A phenylalanine in a loop of the target lay against the second helix of an 87-residue minibinder, and a second phenylalanine, from a target helix, met that same binder helix. The target was a VOC family protein from an unclassified Okeania, possibly represented here by a single domain. All structures and outcomes below were computed, and none was measured in an experiment.

Target sequence: MYENLEVDHIFRIVEDDADAINKISSLGFSPSEMREHTGQGTSSRFIFFEKNYLELIYLRSREESQNNFVKFHQRVDNFRNKSGSPYGIAFRGKLSEIEKKEFELYQPKYNLYGKSFIIYMHGSYFTNPEMPAIFFLEVNNSTKEEFYPINRGLSCEKDLSLNQFTDVVLISPILKEESFGNFEIQKGDEEKLLINGKFSF

Starting binder: MTVEEVLKKKGIDFEDEEDEENYIMTAIAGRMIYKEIIKKTGKEPSLEELFEILFEINKDNPKALKMLEELKNDEEFKKALEEYLKE

Co-folded model of the target and the binder:
């Protein structure tokens, strides 16, 4: 199931903008400009690769988050209390009608990509804080490649080993093993997220 | 009648577009929770159980809590919500 999904991007919760900058630099990359998610109470810095990107996201305004459907402050709080995942995985592609029943339609007041597309939120978002947040970006059949950072005119890192996220593995001591396209959850002793078998995010 | 139509009929005071969106999104969150509980337990949750979880999710927002208390006691809204949950 979900065989036609691929990871579009991965986010990780950080404490603030300085933490985002420091973590990106410590990974050997250059931080993007900061972007604010108006109305959601969050802001992010990014690391762009040819076909995928990484997002370091933080709570900018608790008040905005409290008034927003996503309630992102709750995921931040759960992570800080060591009871929730700091990760989120956004997929792109097409879902069958049966697969779509695992998701709910979410149309934010703002549009992060500036294009007409439909955002779906996986049903586990509110009830399973230990699961990474899972989202699906449904795009027109002909236009998937338009969402690649290289095709959006973004300044991409030159690390050839991360030009495309071919597999993403979340190792977890507590979660059930599960697969979503090229993303999977595996049992292990410590939580870590690996991209292409080697890069730890 | 849809959940949106019931809310408008009841005259729930929408101070702005964000308030209206939040009321509608409460039903969407309810359906997400409803489906997830069925997936995990094999049993349909009661509306009381759904509202308890919705109260917990919104515990940091007094305005949302007031809204949920009103909706919890609104039989027309609950009927519309039950129909929405089955879609």
């Amino acid at each position: 199931m979900y065989e036609n999904l691929e990871v579009d991007h991965i986010f990780r919760i950080v404490e603030d903008d300085a933490d985002a900058i420091n973590k990106i630099s410590s990974l050997g990359f250059s931080p993007s400009e900061m972007r604010e998610h108006t109305g959601q109470g969050t802001s992010s810095r990014f690391i762009f690769f040819e076909k995928n990107y990484l997002e370091l996201i933080y709570l900018r305004s608790r008040e905005e988050s409290q008034n927003n459907f996503v309630k992102f402050h709750q995921r931040v709080d759960n992570f800080r209390n060591k009871s929730g995942s700091p990760y989120g995985i956004a997929f792109r592609g097409k879902l069958s009608e049966i697969e779509k029943k695992e998701f709910e339609l979410y149309q934010p007041k703002y549009n992060l990509y500036g294009k007409s597309f439909i955002i779906y939120m996986h049903g586990s978002y509110f009830t399973n804080p230990e699961m990474p947040a899972i989202f699906f970006l449904e795009v027109n059949n002909s236009t998937k490649e338009e969402f690649y950072p290289i095709n959006r005119g973004l300044s991409c890192e030159k690390d050839l080993s991360l030009n495309q996220f071919t597999d993403v593995v979340l190792i977890s001591p507590i979660l059930k093993e599960e697969s979503f396209g090229n993303f999977e959850i595996q049992k292990g002793d410590e939580e870590k997220l690996l991209i292409n078998g080697k890069f730890s995010f | 009648m849809t959940v949106e139509e019931v809310l408008k009929k009841k005259g729930i005071d929408f101070e702005d577009e964000e308030d209206e969106e939040n009321y509608i999104m409460t039903a969407i969150a309810g359906r997400m929770i409803y489906k997830e509980i069925i997936k995990k337990t094999g049993k349909e949750p009661s509306l009381e159980e759904l509202f308890e979880i919705l109260f917990e999710i919104n515990k940091d927002n007094p305005k949302a809590l007031k809204m949920l208390e009103e909706l919890k006691n609104d039989e027309e809204f609950k009927k519309a919500l039950e129909e929405y949950l089955k879609e």

The two phenylalanines were target F69 and F126, contacted by binder M25, A29, M32 and I57. Binder R31 and K35 formed salt bridges with target E104, and binder K39 with target E102. Binder N58, D60 and N61, at the end of helix 3 and in the following loop, made polar contacts with target Q66, N67, K71 and H73. Each trial was built on and compared with the baseline, the best design up to that point.

With N61->I in trial 1, the binder was predicted to bind the target less readily. The loop asparagine had hydrogen-bonded to target N67 and the backbone of target Q66, which an isoleucine side chain cannot do. No reliable pose emerged for the variant, so the loss of those bonds was only a plausible cause. The starting design remained the baseline.

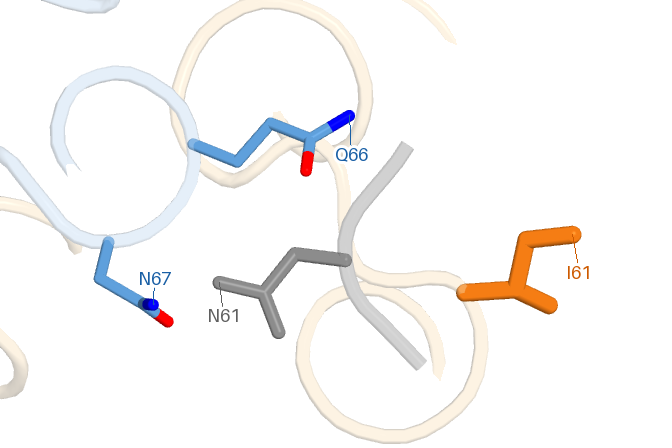
N61->I laid onto the earlier pose near target Q66 and N67, with the old side chain in gray, the new one in orange and target residues in blue. These views use one predicted model apiece and draw its polar contacts as dashes; the text follows the consensus of the predictions, so the two can differ.

In trial 2, N58->S/N61->R was read as a probable loss in predicted affinity. Binder N58 had hydrogen-bonded to target K71, so the pair replaced two bonding asparagines, one with a shorter side chain and one with a long cation. The variant could not be placed with confidence, and the effects of the two edits could not be separated. Neither was kept.

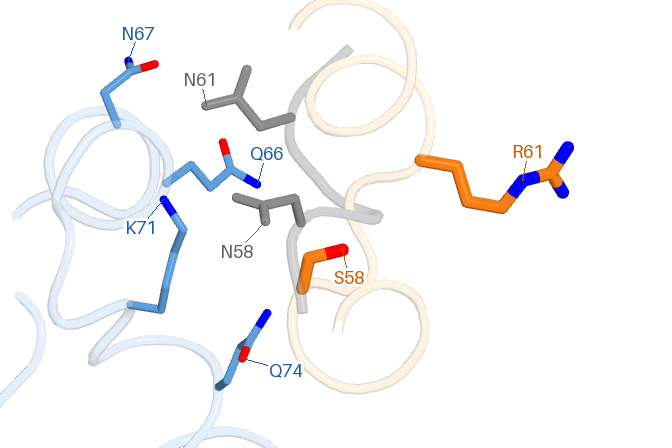
N58->S/N61->R laid onto the earlier pose, with target Q66, N67, K71 and Q74.

Trial 3, M32->L, fell below the baseline in predicted binding. The methionine, in helix 2, had rested against target E104, M121, G123 and F126, whereas the leucine variant had no dependable pose. Leucine is also hydrophobic but is shorter and branched, which suggested that this surface suited the reach and flexibility of methionine. M32 was retained.

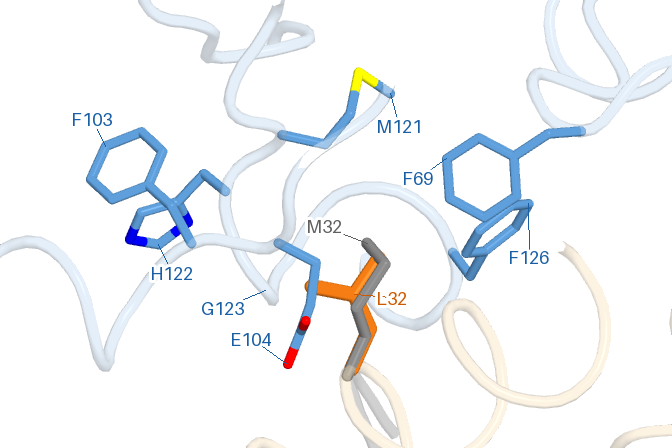
M32->L among target F69, F103, E104, M121, H122, G123 and F126.

In trial 4, E18->D/K39->H was flagged as making little difference to predicted affinity. Both sites were in helix 2. Binder E18 had only grazed target N67, and D18 made no steady contact. The salt bridge from binder K39 to target E102 gave way to a marginal histidine contact. Meanwhile, binder I28 and M32 settled against target F69, and binder Y84 hydrogen-bonded to target E104. Either the salt bridge contributed little or these gains offset it. The baseline was unchanged.

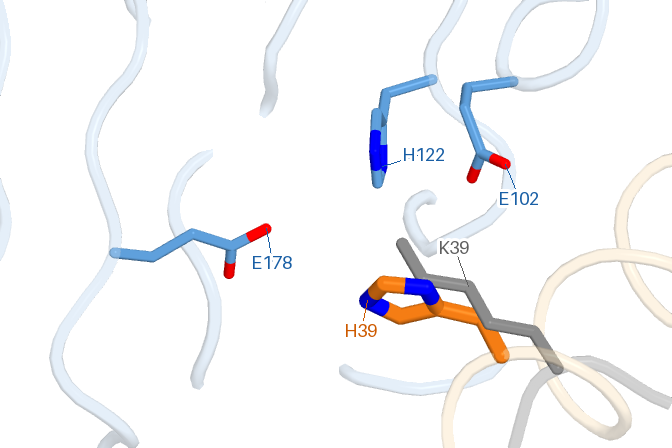
K39->H with target E102, H122 and E178.

Once I28->K/K35->T was made in trial 5, the modelled interaction was strengthened. In helix 2, I28 had made only glancing contact with target F69, E104 and L105. K28 lay against F69 and E104 and hydrogen-bonded to the L105 backbone, a good use of lysine's long hydrocarbon stem and terminal amine. T35 gave up the salt bridge to target E104 and merely brushed target K101 and E102.

Elsewhere, binder M32 reached target F69, and binder E36 and Y84 gained hydrogen bonds to target N128 and E104, respectively. Packing was lost between binder M25, A29 and R31 and target Y106, F69 and E104, respectively. The contacts pointed to K28 as the likelier source of the gain, although it was not tested alone. Both edits entered the baseline.

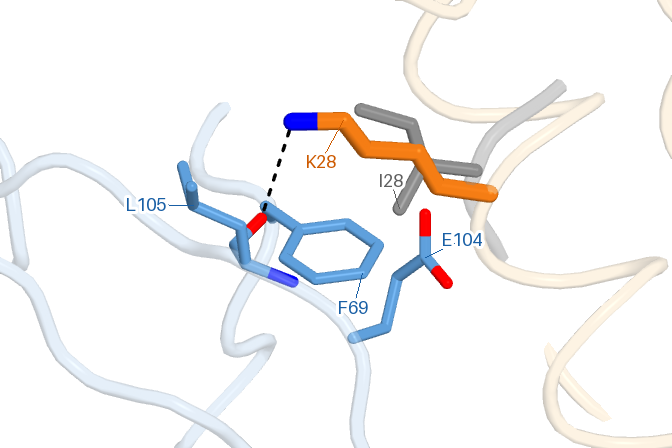
I28->K with target F69, E104 and L105.

In trial 6, A29->M/Y84->V produced much tighter predicted binding than the baseline. The alanine in helix 2 had by then touched only target F126, while M29 spanned target F69, K71 and F126. A long, flexible, nonpolar side chain plausibly filled space that a methyl group had left empty. In helix 5, V84 lost the tyrosine's hydrogen bond to target E104 and had no lasting contact. Binder D60 again hydrogen-bonded to target H73. The shares of the two edits were unresolved, and both were carried forward.

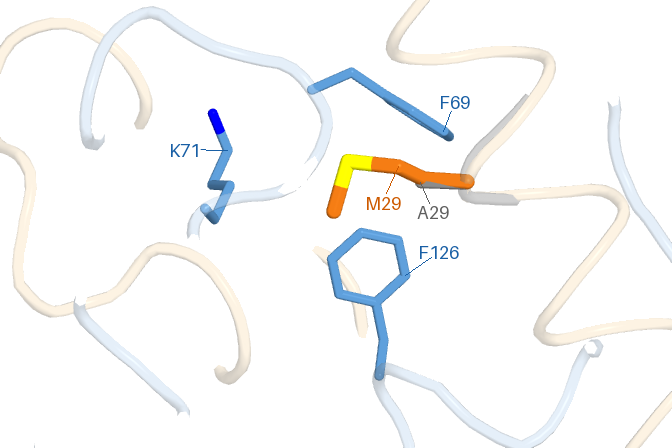
A29->M with target F69, K71 and F126.

With N61->I in trial 7, the binder was predicted to bind the target far more readily. In this baseline, N61 had kept only its hydrogen bond to the backbone of target Q66. I61 instead nestled against target Q66, K71 and H73, polar residues that also offer carbon surfaces for packing. Binder D60 gained packing and a hydrogen bond with target Q74, while its backbone bond to target Q66 and the bond from binder E36 to target N128 were lost.

The same edit had been unfavorable in trial 1, so its effect depended on the intervening changes. The asparagine now had less to lose, and binder M29, which also touched target K71, may have helped seat this region. I61 joined the baseline.

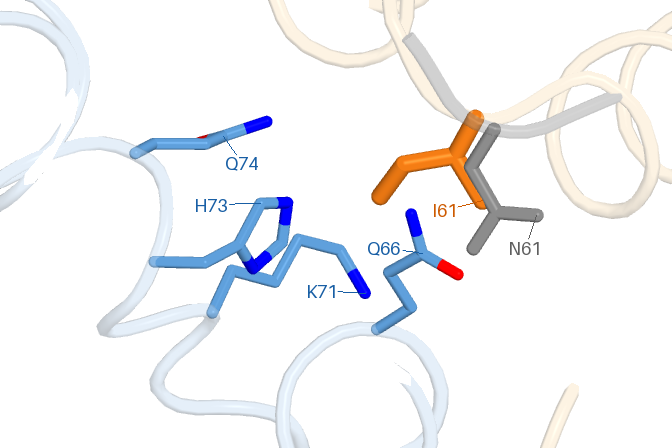
N61->I with target Q66, K71, H73 and Q74.

In trial 8, E87->N was read as probably making no real difference to predicted affinity. The binder's C-terminal glutamate had only skimmed target K101, and the asparagine made no steady contact. Binder E36 recovered its hydrogen bond to target N128 without evident benefit. The terminus appeared peripheral, and the edit was not adopted.

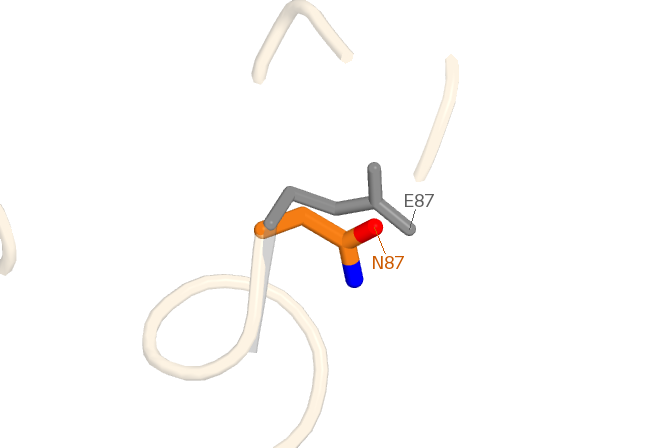
E87->N, with no target residue close enough to be drawn.

Trial 9, I61->L, was placed below the baseline in predicted binding. Leucine kept the contact with target Q66 but lost those with target K71 and H73. Binder D60 also no longer lay close to the like-charged target D77, but any relief was evidently insufficient. Because the two side chains are isomers, the result suggested that shape mattered here, with isoleucine's branch near the backbone fitting better. I61 stayed.

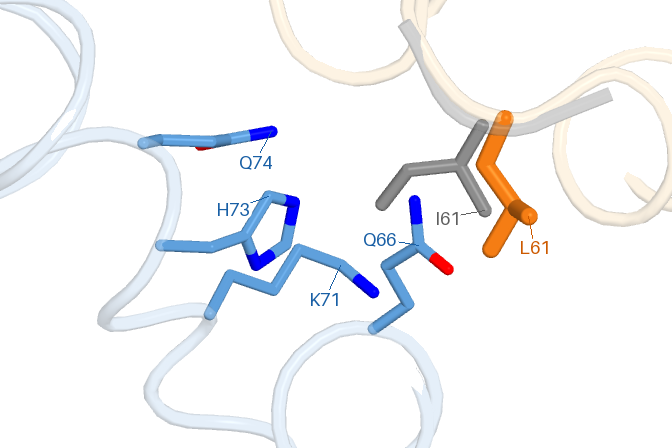
I61->L with target Q66, K71, H73 and Q74.

In trial 10, M29->Y/K40->Q was flagged for a large loss in predicted affinity. Y29 still contacted target F69, K71 and F126, and it added hydrogen bonds to K71 and the F69 backbone. However, the pose shifted, and binder D60 lost its packing against target Q74. Q40, in helix 2, lacked the lysine's hydrogen bond to target N128. The rigid ring may have displaced the binder, though the edit at position 40 could also have been responsible. Both were discarded.

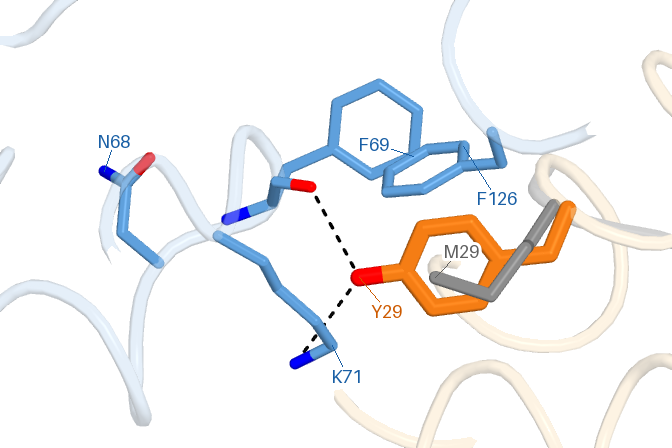
M29->Y with target N68, F69, K71 and F126.

Once E36->L was made in trial 11, the modelled interaction was severely undermined. The glutamate, in helix 2, had lain against target G123 and S124 and had hydrogen-bonded to target N128 in some designs. The leucine variant gave no trustworthy pose. A branched, nonpolar side chain was probably ill suited to this polar edge of the site, and E36 was retained.

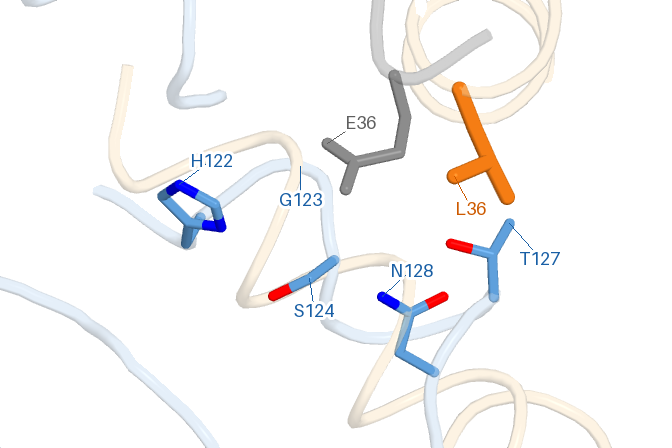
E36->L laid onto the earlier pose, with target H122, G123, S124, T127 and N128.

In trial 12, T2->K/K28->P produced much looser predicted binding than the baseline. Binder T2, in the N-terminal loop, had scarcely contacted target L105, whereas binder K28 had engaged target F69, E104 and the L105 backbone. No pose could be assigned with confidence. Proline was the likelier cause, since it could not supply the lysine's contacts and tends to disrupt a helix. The pair was dropped.

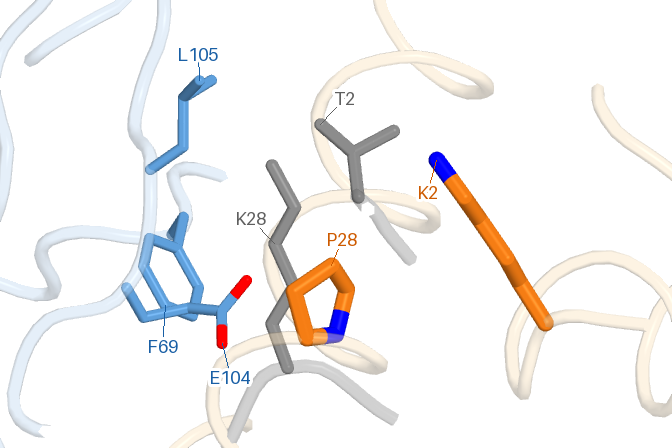
T2->K/K28->P laid onto the earlier pose, with target F69, E104 and L105.

With K28->I/E87->R in trial 13, the binder was predicted to bind the target far less readily. Position 28 reverted to its starting residue, which could not hydrogen-bond to the target L105 backbone, and position 87 reversed its charge near target K101. The variant had no reliable pose. The starting design had accommodated I28, but with K35 still bridging to target E104, and this variant had neither lysine. That difference may have mattered, although a penalty from R87 was not excluded. The baseline stood.

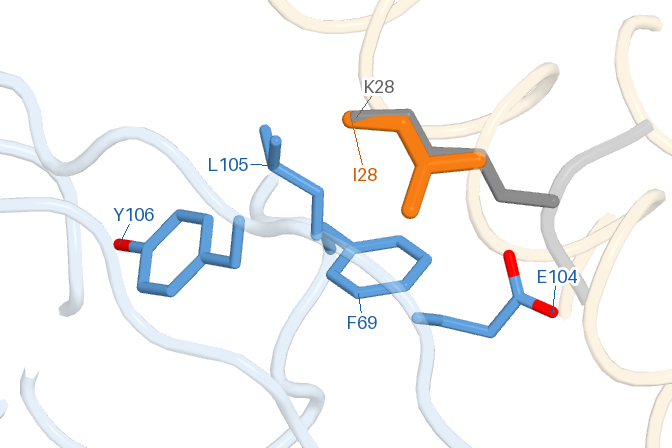
K28->I with target F69, E104, L105 and Y106.

In trial 14, E21->D/D60->N was read as a probable large loss in predicted affinity. Binder E21, in helix 2, had made slight contact with target K109, and D21 made none that persisted. Binder D60 had hydrogen-bonded to target H73 and Q74 and rested against Q74, but N60 only brushed target Q66. The neighboring I61 also lost target K71 and H73, while binder E36 regained its bond to target N128. The carboxylate thus appeared to hold the loop in place despite its proximity to target D77. Neither edit was kept.

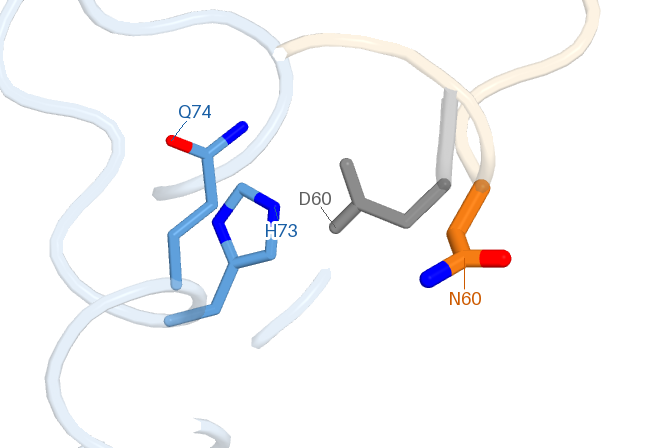
D60->N with target H73 and Q74.

Trial 15, M29->F/K63->P, fell far below the baseline in predicted binding. Binder M29 had spanned target F69, K71 and F126, while binder K63, in helix 4, had only grazed target N67. The variant could not be confidently placed. The result was consistent with a poor fit for rings at position 29, but a proline so near the loop bearing D60 and I61 was another possible cause. Both edits were rejected.

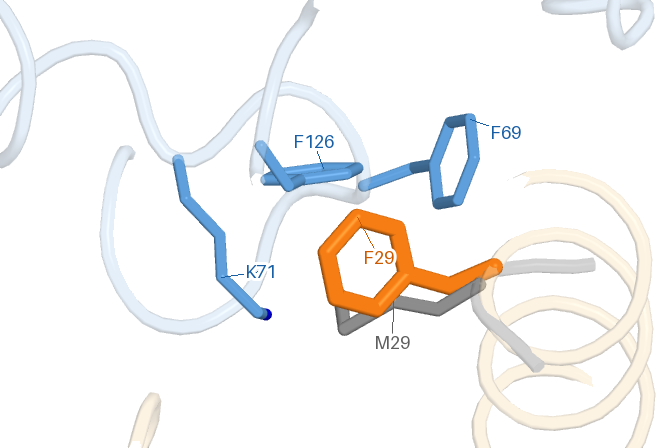
M29->F laid onto the earlier pose, with target F69, K71 and F126.

The best design overall came from trial 7 and carried I28->K/A29->M/K35->T/N61->I/Y84->V. Its modelled interface was confident, and its predicted binding was far better than that of the starting design.

Final binder: MTVEEVLKKKGIDFEDEEDEENYIMTAKMGRMIYTEIIKKTGKEPSLEELFEILFEINKDIPKALKMLEELKNDEEFKKALEEVLKE

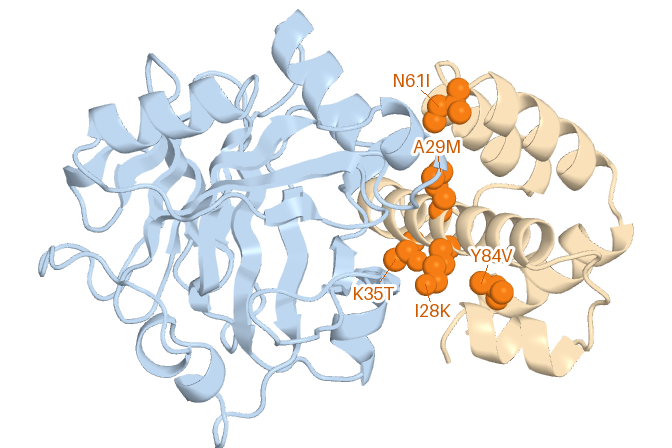
The final complex, with the target in pale blue, the binder in pale orange and side chains that differ from the start as orange spheres.

The predictions favored an interface centered on target F69 and F126, covered by flexible methionines at binder positions 29 and 32 and flanked by binder M25 and I57. They favored lysine at position 28, reaching past target F69 and E104 to the L105 backbone, with binder R31 pairing with E104. In the binder loop, they favored aspartate at position 60 against target H73 and Q74, and isoleucine at position 61 against target Q66, K71 and H73, the latter only after the earlier edits were in place. Glutamate suited position 36 beside target G123 and S124. Binder positions 18, 35, 39, 84 and 87 accepted the loss of their original contacts.

The predictions argued against leucine at binder positions 32, 36 and 61. On the less direct evidence of paired edits, they also disfavored aromatic rings at 29, proline at the helical positions 28 and 63, a return to isoleucine at 28, and removal of the negative charge at 60.